# Mutating a nanobody against a copper-binding protein

The target is a copper-binding protein from Alcaligenaceae.

Target sequence: MKHSGVKKWAARGAALILATAAAVAAAAPSKPVEGEVRRIDVAAGTITLKHGPIPELELPAITLVYQVRDAGLVADVKPGDKVRFSADRIDGQYTLISITR

Starting nanobody, numbered sequentially along the chain: QVKLEESGGGLVQAGGSLRLSCAASERLSSSYAVAWFRQAPGAEREFVAVILWSSGSTYYADSVKGRFTISRDNAKVTVYLQMNNLKREDTAVYFCAVGRGSELVVPPAFYKYWGQGTQVTVSS

Every structure and outcome here is a computed prediction, with no laboratory measurement behind it.

## Step 1: Tyr59Gln, Val105Gln, Pro107Phe

Relative to the starting design, these mutations are predicted to strongly disfavor complex formation. Originally, Tyr59 in the binder's CDR2 rests against target Leu59, Pro60 and Ile62. In CDR3, Val105 meets target Thr63, and Pro107 meets Thr63 and Val65. The variant cannot be placed reliably, so its contacts are unknown and no single mutation can be blamed.

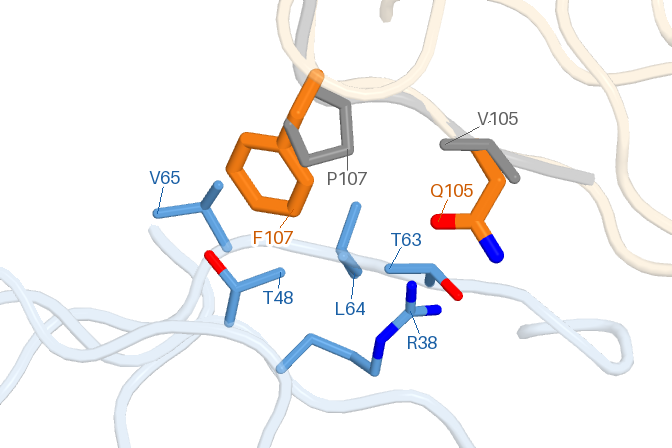
Pro107Phe and Val105Gln overlaid on the earlier pose near target Thr63 and Val65, with old side chains gray, new ones orange and target residues blue. Throughout, dashed lines are the polar contacts of just the one model drawn; the description keeps to bonds found in a majority of the models.

## Step 2: Ala109Glu

Predicted binding by the Ala109Glu variant surpasses that of the incumbent, the best design so far. The CDR3 alanine only grazes target Arg39, whereas glutamate lies against it and forms a salt bridge. That charge pairing probably explains the gain, and the variant becomes the incumbent.

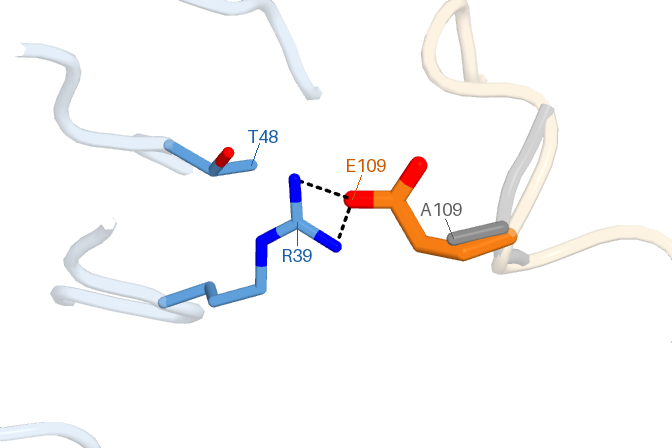
Ala109Glu beside target Arg39, with the old binder overlaid on the variant's pose.

## Step 3: Tyr59Phe, Val106Phe, Phe110Met

This variant is dropped, as it is predicted to bind far worse. In the incumbent, CDR3 Val106 sits against target Ile62 and Leu64 and hydrogen-bonds to Thr63, backbone to backbone. Binder Phe110 lies on target Arg38 and Thr48. The replacements are all hydrophobic, yet no dependable pose emerges, suggesting that shape matters too.

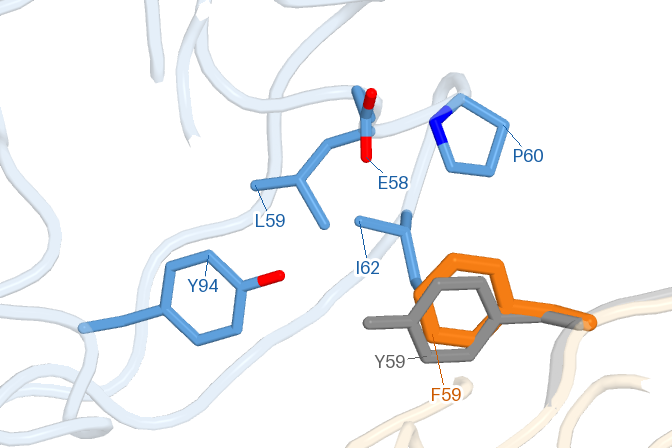
Tyr59Phe overlaid on the earlier pose near target Leu59, Pro60 and Ile62.

## Step 4: Tyr59Gln, Glu103His, Val105Ser

With these mutations, the nanobody is a much weaker predicted binder, and the incumbent stays. CDR3 Glu103 forms a salt bridge with target Lys50, which a mostly neutral histidine is unlikely to keep. Binder positions 59 and 105 also lose nonpolar surface, but the pose is too uncertain to separate these effects.

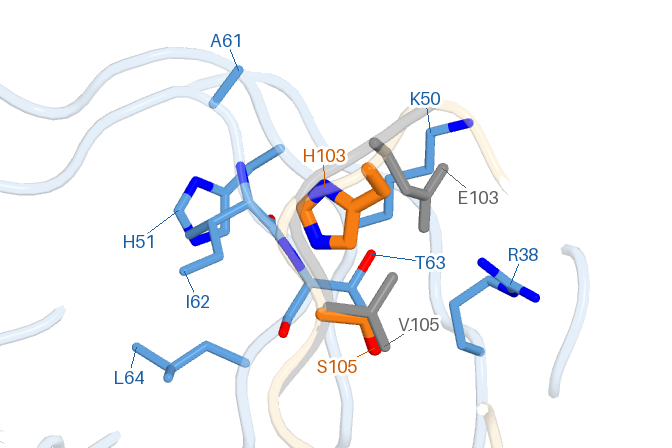
Glu103His and Val105Ser overlaid on the earlier pose near target Lys50 and Thr63.

## Step 5: Tyr32Asp, Val105Ile

For this pair, predicted binding is higher, and both mutations carry forward. Binder position 32, in CDR1, has no consistent target contact before or after. Ile105 only brushes target Thr63, where valine sat more firmly. These contacts do not explain the gain, and neither mutation can take sole credit.

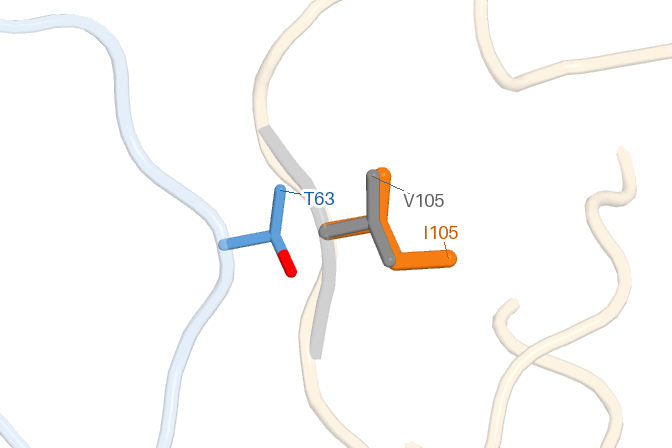
Val105Ile beside target Thr63.

## Step 6: Phe110Glu

The Phe110Glu variant is expected to keep roughly the incumbent's affinity, and is not adopted. The ring's contact with target Arg38 and Thr48 gives way to a salt bridge with Arg38. Arginine can partner either an aromatic face or a carboxylate, so one interaction plausibly makes up for the other.

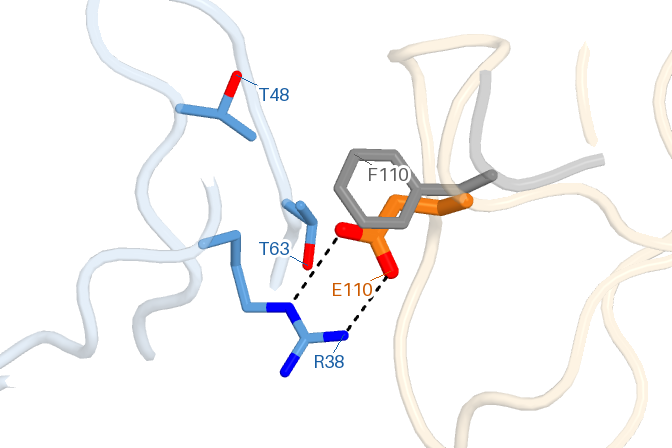
Phe110Glu near target Arg38, Thr48 and Thr63.

## Step 7: Tyr59Trp, Leu104Gln, Ile105Leu

Together, these mutations are predicted to strongly disfavor complex formation, leaving the incumbent in place. CDR3 Leu104 nestles against target Pro60 and Ile62 while its backbone bonds to that of Thr63. Polar glutamine may suit this nonpolar patch poorly, although the variant yields no trustworthy pose to check.

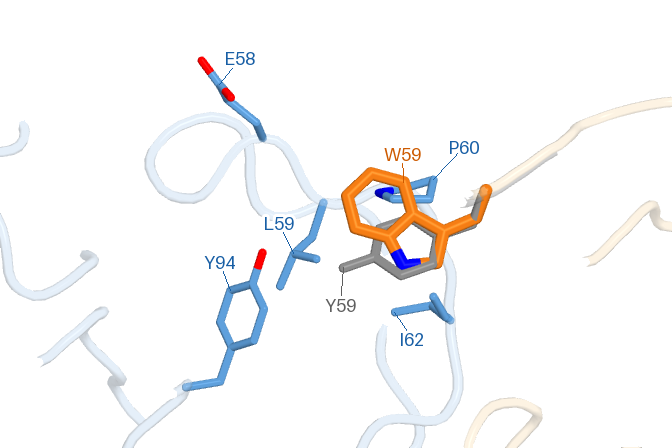
Tyr59Trp overlaid on the earlier pose near target Leu59, Pro60 and Ile62.

## Step 8: Glu103Ser, Leu104Glu, Val106Arg

Modelled binding by this variant trails far behind the incumbent's, so it is set aside. In the incumbent, Glu103 contacts target Lys50 and Ile62 and hydrogen-bonds to Thr63. Serine shortens that reach, while binder positions 104 and 106 become charged where they faced hydrophobic target residues. Either could be costly, but the variant's placement is unresolved.

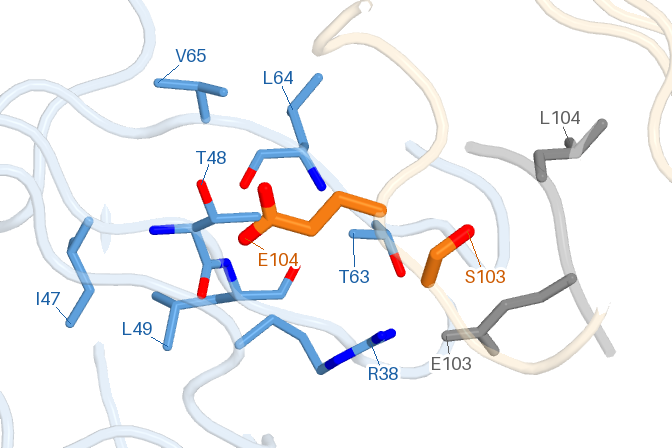
Leu104Glu and Glu103Ser overlaid on the earlier pose near target Thr63 and Leu64.

## Step 9: Tyr59Trp, Glu109Arg

This variant is dropped, with worse predicted binding. Tryptophan keeps the tyrosine's contacts with target Leu59, Pro60 and Ile62 and adds Glu58. Binder Arg109 still touches target Arg39, but like charges now meet in place of the salt bridge. Repulsion is a likely cause, consistent with step 2, though the tryptophan's share is unknown.

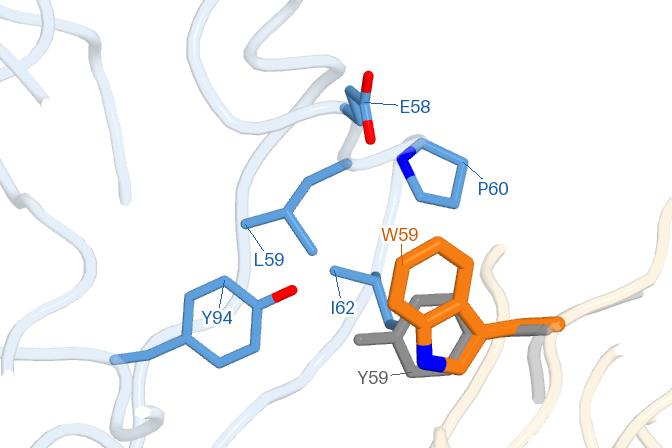
Tyr59Trp near target Glu58, Leu59, Pro60 and Ile62.

## Step 10: Ser102Asn, Leu104Asp, Val106Ile

This combination makes a far weaker predicted binder and is discarded. CDR3 Ser102 only skims target Lys50, whereas binder Leu104 and Val106 both lean on target Ile62. Placing a carboxylate there and enlarging the valine could each disturb the fit, but no credible pose is available to tell.

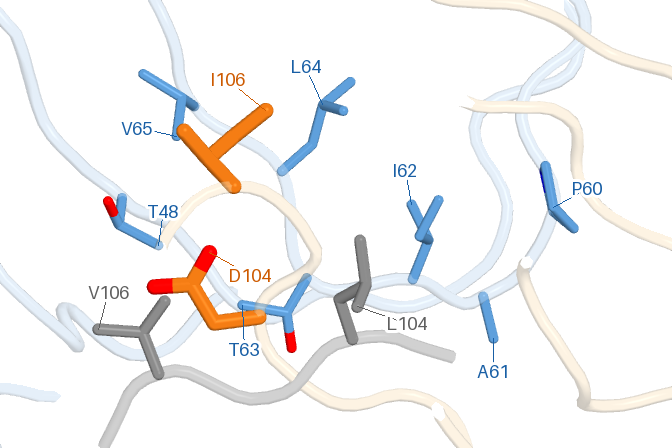
Leu104Asp and Val106Ile near target Pro60, Ile62 and Leu64.

## Step 11: Val106Leu

For Val106Leu, predicted binding is much lower, so valine stays. Leucine retains the contacts with target Ile62 and Leu64 and the backbone bond to Thr63, so contacts alone do not explain the loss. The site may need valine's compact shape, which would also fit the variants carrying phenylalanine, arginine or isoleucine here.

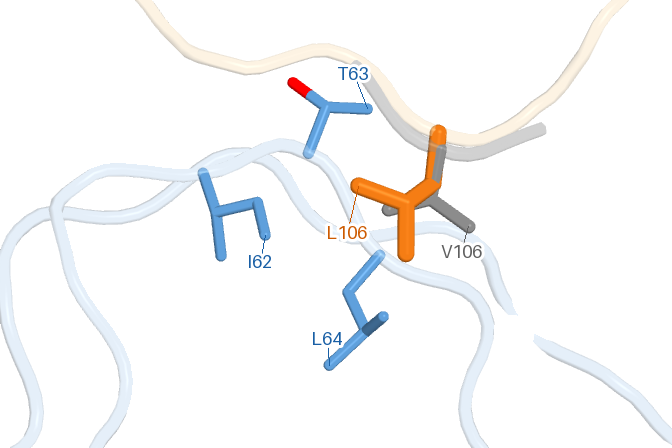
Val106Leu beside target Ile62, Thr63 and Leu64.

## Step 12: Ser102Gly, Leu104Phe

This variant is expected to hold about the incumbent's affinity, and does not replace it. Glycine gives up serine's faint contact with target Lys50. Like leucine, Phe104 covers target Pro60 and Ile62 and keeps the backbone bond to Thr63, so this patch appears to accept a larger hydrophobic group.

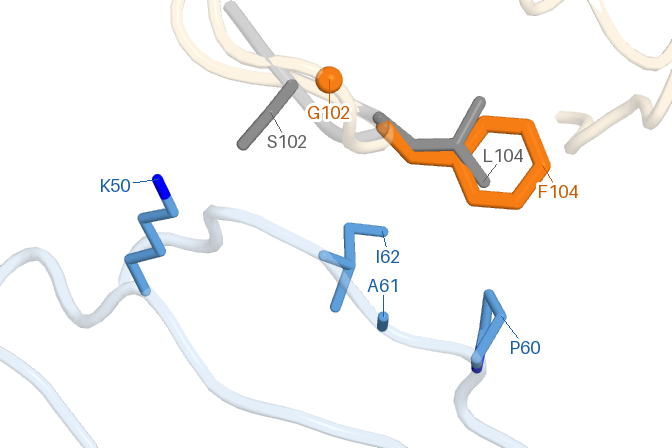
Leu104Phe and Ser102Gly near target Lys50, Pro60 and Ile62.

## Step 13: Phe110Met

Relative to the incumbent, Phe110Met is predicted to strongly disfavor complex formation, and phenylalanine remains. Methionine still meets target Arg38 but trades Thr48 for Thr63. It offers the arginine neither a flat ring nor the negative charge seen in step 6, which may account for the loss.

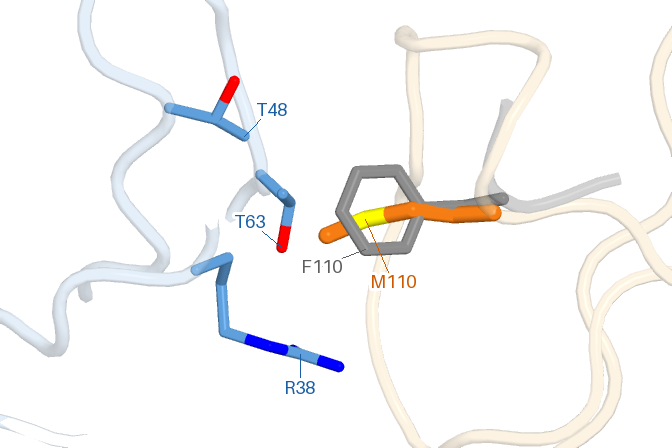
Phe110Met near target Arg38, Thr48 and Thr63.

## Step 14: Glu103Arg, Leu104Glu, Ile105Leu

Predicted binding by this variant falls well short of the incumbent's, and it is rejected. Arginine would bring positive charge toward target Lys50, and glutamate would replace the leucine on target Pro60 and Ile62. Both look mismatched, but that remains inference without a reliable pose.

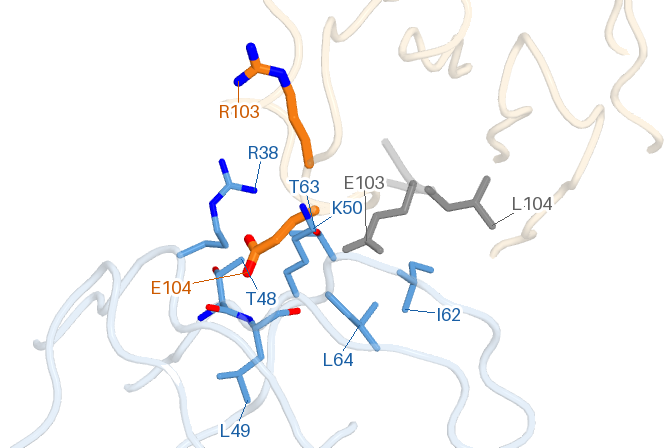
Leu104Glu and Glu103Arg overlaid on the earlier pose near target Lys50, Ile62 and Thr63.

## Step 15: Ser31Arg, Asp32Tyr, Glu103Asp

This variant brings no clear gain or loss in predicted binding, so the incumbent stands. Neither CDR1 position, 31 or 32, engages the target consistently before or after. Binder Asp103 stays against target Lys50 and meets Ala61, but loses Ile62 and the hydrogen bond to Thr63. A shorter acid seems tolerable, at least in this combination.

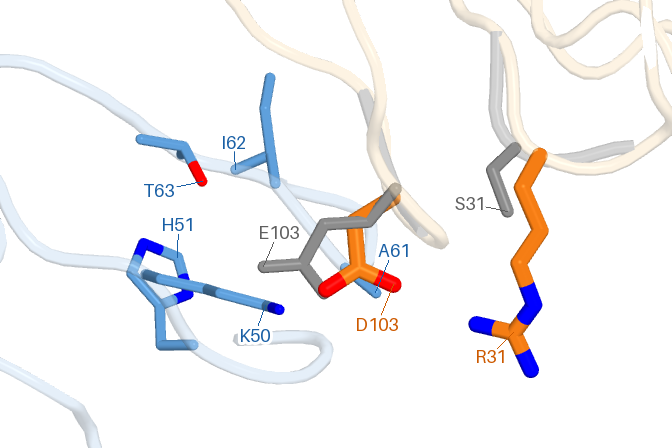
Glu103Asp and Ser31Arg, with target Lys50, Ala61, Ile62 and Thr63.

## Step 16: Pro107Arg

Pro107Arg makes a much weaker predicted binder and is not kept. Proline rests on target Thr63 and Val65, while the arginine variant has no well-defined placement. Losing the rigid ring may loosen CDR3, and a long cation may sit badly near target Arg39.

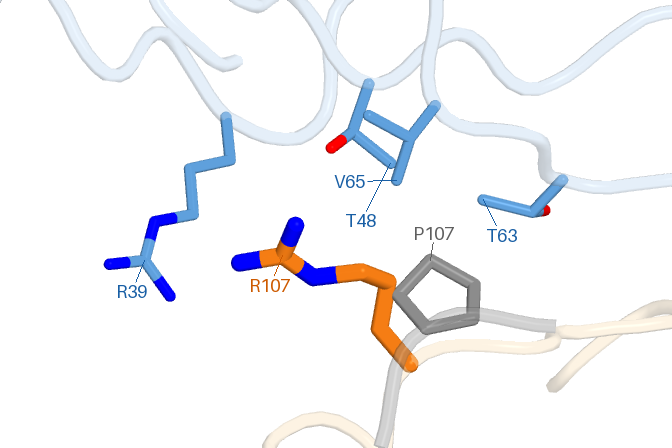
Pro107Arg near target Arg39, Thr63 and Val65.

## Step 17: Tyr59Asn, Leu104Glu

For this pair, computed binding is far lower, and the incumbent is retained. The nanobody takes a different pose, in which Asn59 has no lasting target contact. Binder Glu104 leaves target Pro60, lies against Ile62 and Thr63, and hydrogen-bonds to Thr63, including its backbone. These polar contacts apparently cannot make up for the lost hydrophobic cover.

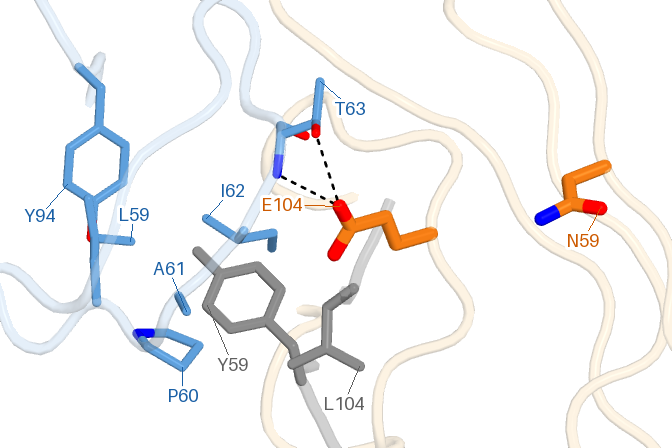
Leu104Glu and Tyr59Asn near target Leu59, Pro60, Ile62 and Thr63.

## Step 18: Ala33Ile, Leu104Phe, Lys112Asp

This variant is expected to gain affinity and becomes the incumbent. Phe104 keeps the contacts with target Pro60 and Ile62, and its backbone now bonds to Ala61 as well as Thr63. Binder Tyr59 loses touch with target Leu59. Positions 33 in CDR1 and 112 in CDR3 make no regular target contact before or after. The added backbone bond may help, but Phe104 brought no gain alongside Ser102Gly, so the credit belongs to the combination.

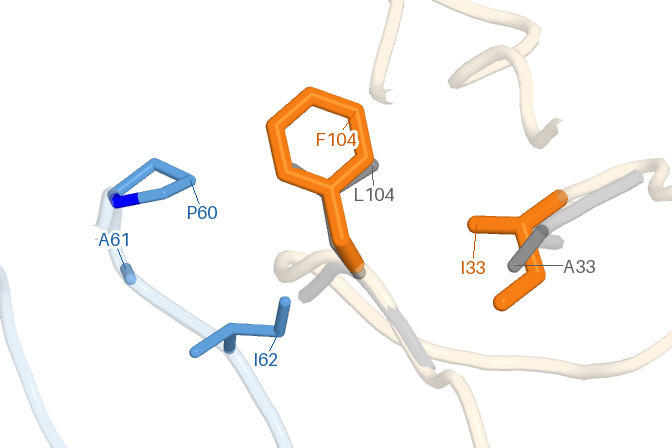
Leu104Phe and Ala33Ile, with target Pro60, Ala61 and Ile62.

## Step 19: Tyr59Arg, Phe110Tyr

These mutations are predicted to strongly disfavor complex formation and are not carried forward. Arginine replaces the ring lying on target Pro60 and Ile62, while tyrosine adds a hydroxyl to the ring on target Arg38 and Thr48. The variant cannot be positioned with confidence, leaving the cause open.

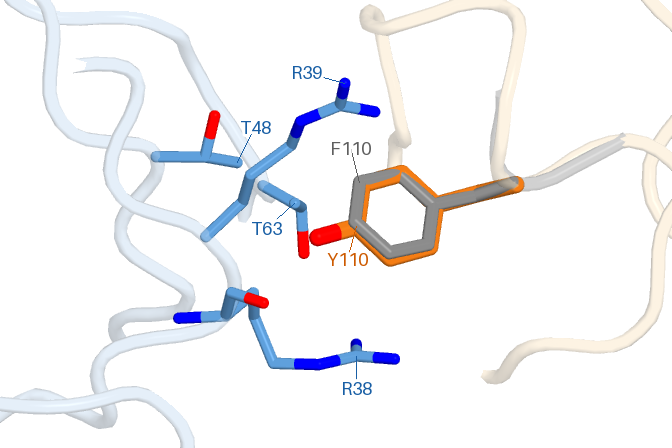
Phe110Tyr overlaid on the earlier pose near target Arg38 and Thr48.

## The resulting design

The best design comes from step 18 and carries Tyr32Asp, Ala33Ile, Leu104Phe, Val105Ile, Ala109Glu and Lys112Asp. Its interface is modelled with confidence, and its predicted binding is far better than that of the starting nanobody.

Final sequence: QVKLEESGGGLVQAGGSLRLSCAASERLSSSDIVAWFRQAPGAEREFVAVILWSSGSTYYADSVKGRFTISRDNAKVTVYLQMNNLKREDTAVYFCAVGRGSEFIVPPEFYDYWGQGTQVTVSS

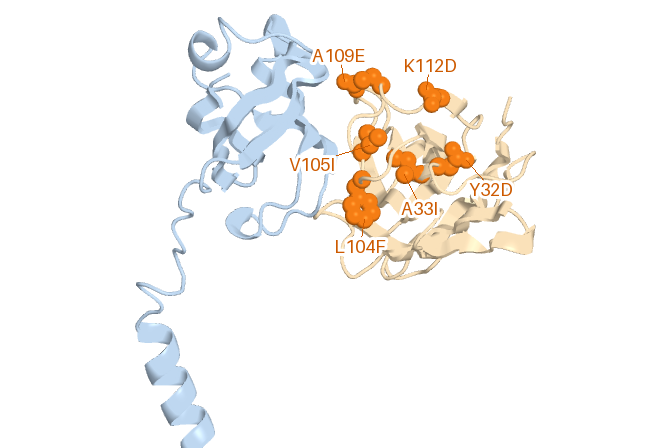
The final complex, with the target pale blue, the binder pale orange and side chains that differ from the start as orange spheres.

## What this target wants from a binder

The predictions favor a CDR3 that runs along target residues 60 to 65, bonding backbone to backbone with Ala61 and Thr63. They favor leucine or phenylalanine at binder position 104, isoleucine or valine at 105, valine at 106 and proline at 107. Binder Tyr59 helps cover target Pro60 and Ile62. Every variant that replaces it fares worse, though it is never mutated alone.

Around this core, the predictions favor acids facing the target's basic residues: binder Glu109 at Arg39, Glu103 or perhaps aspartate near Lys50, and the unchanged framework Asp62 in a salt bridge with Arg89. At binder position 110, phenylalanine and glutamate suit target Arg38 about equally.

On the binder, the single mutations argue against leucine at 106, arginine at 107 and methionine at 110. Less directly, the combinations argue against polar or charged side chains at 104, other bulky residues at 106, and positive charge at 103 or 109.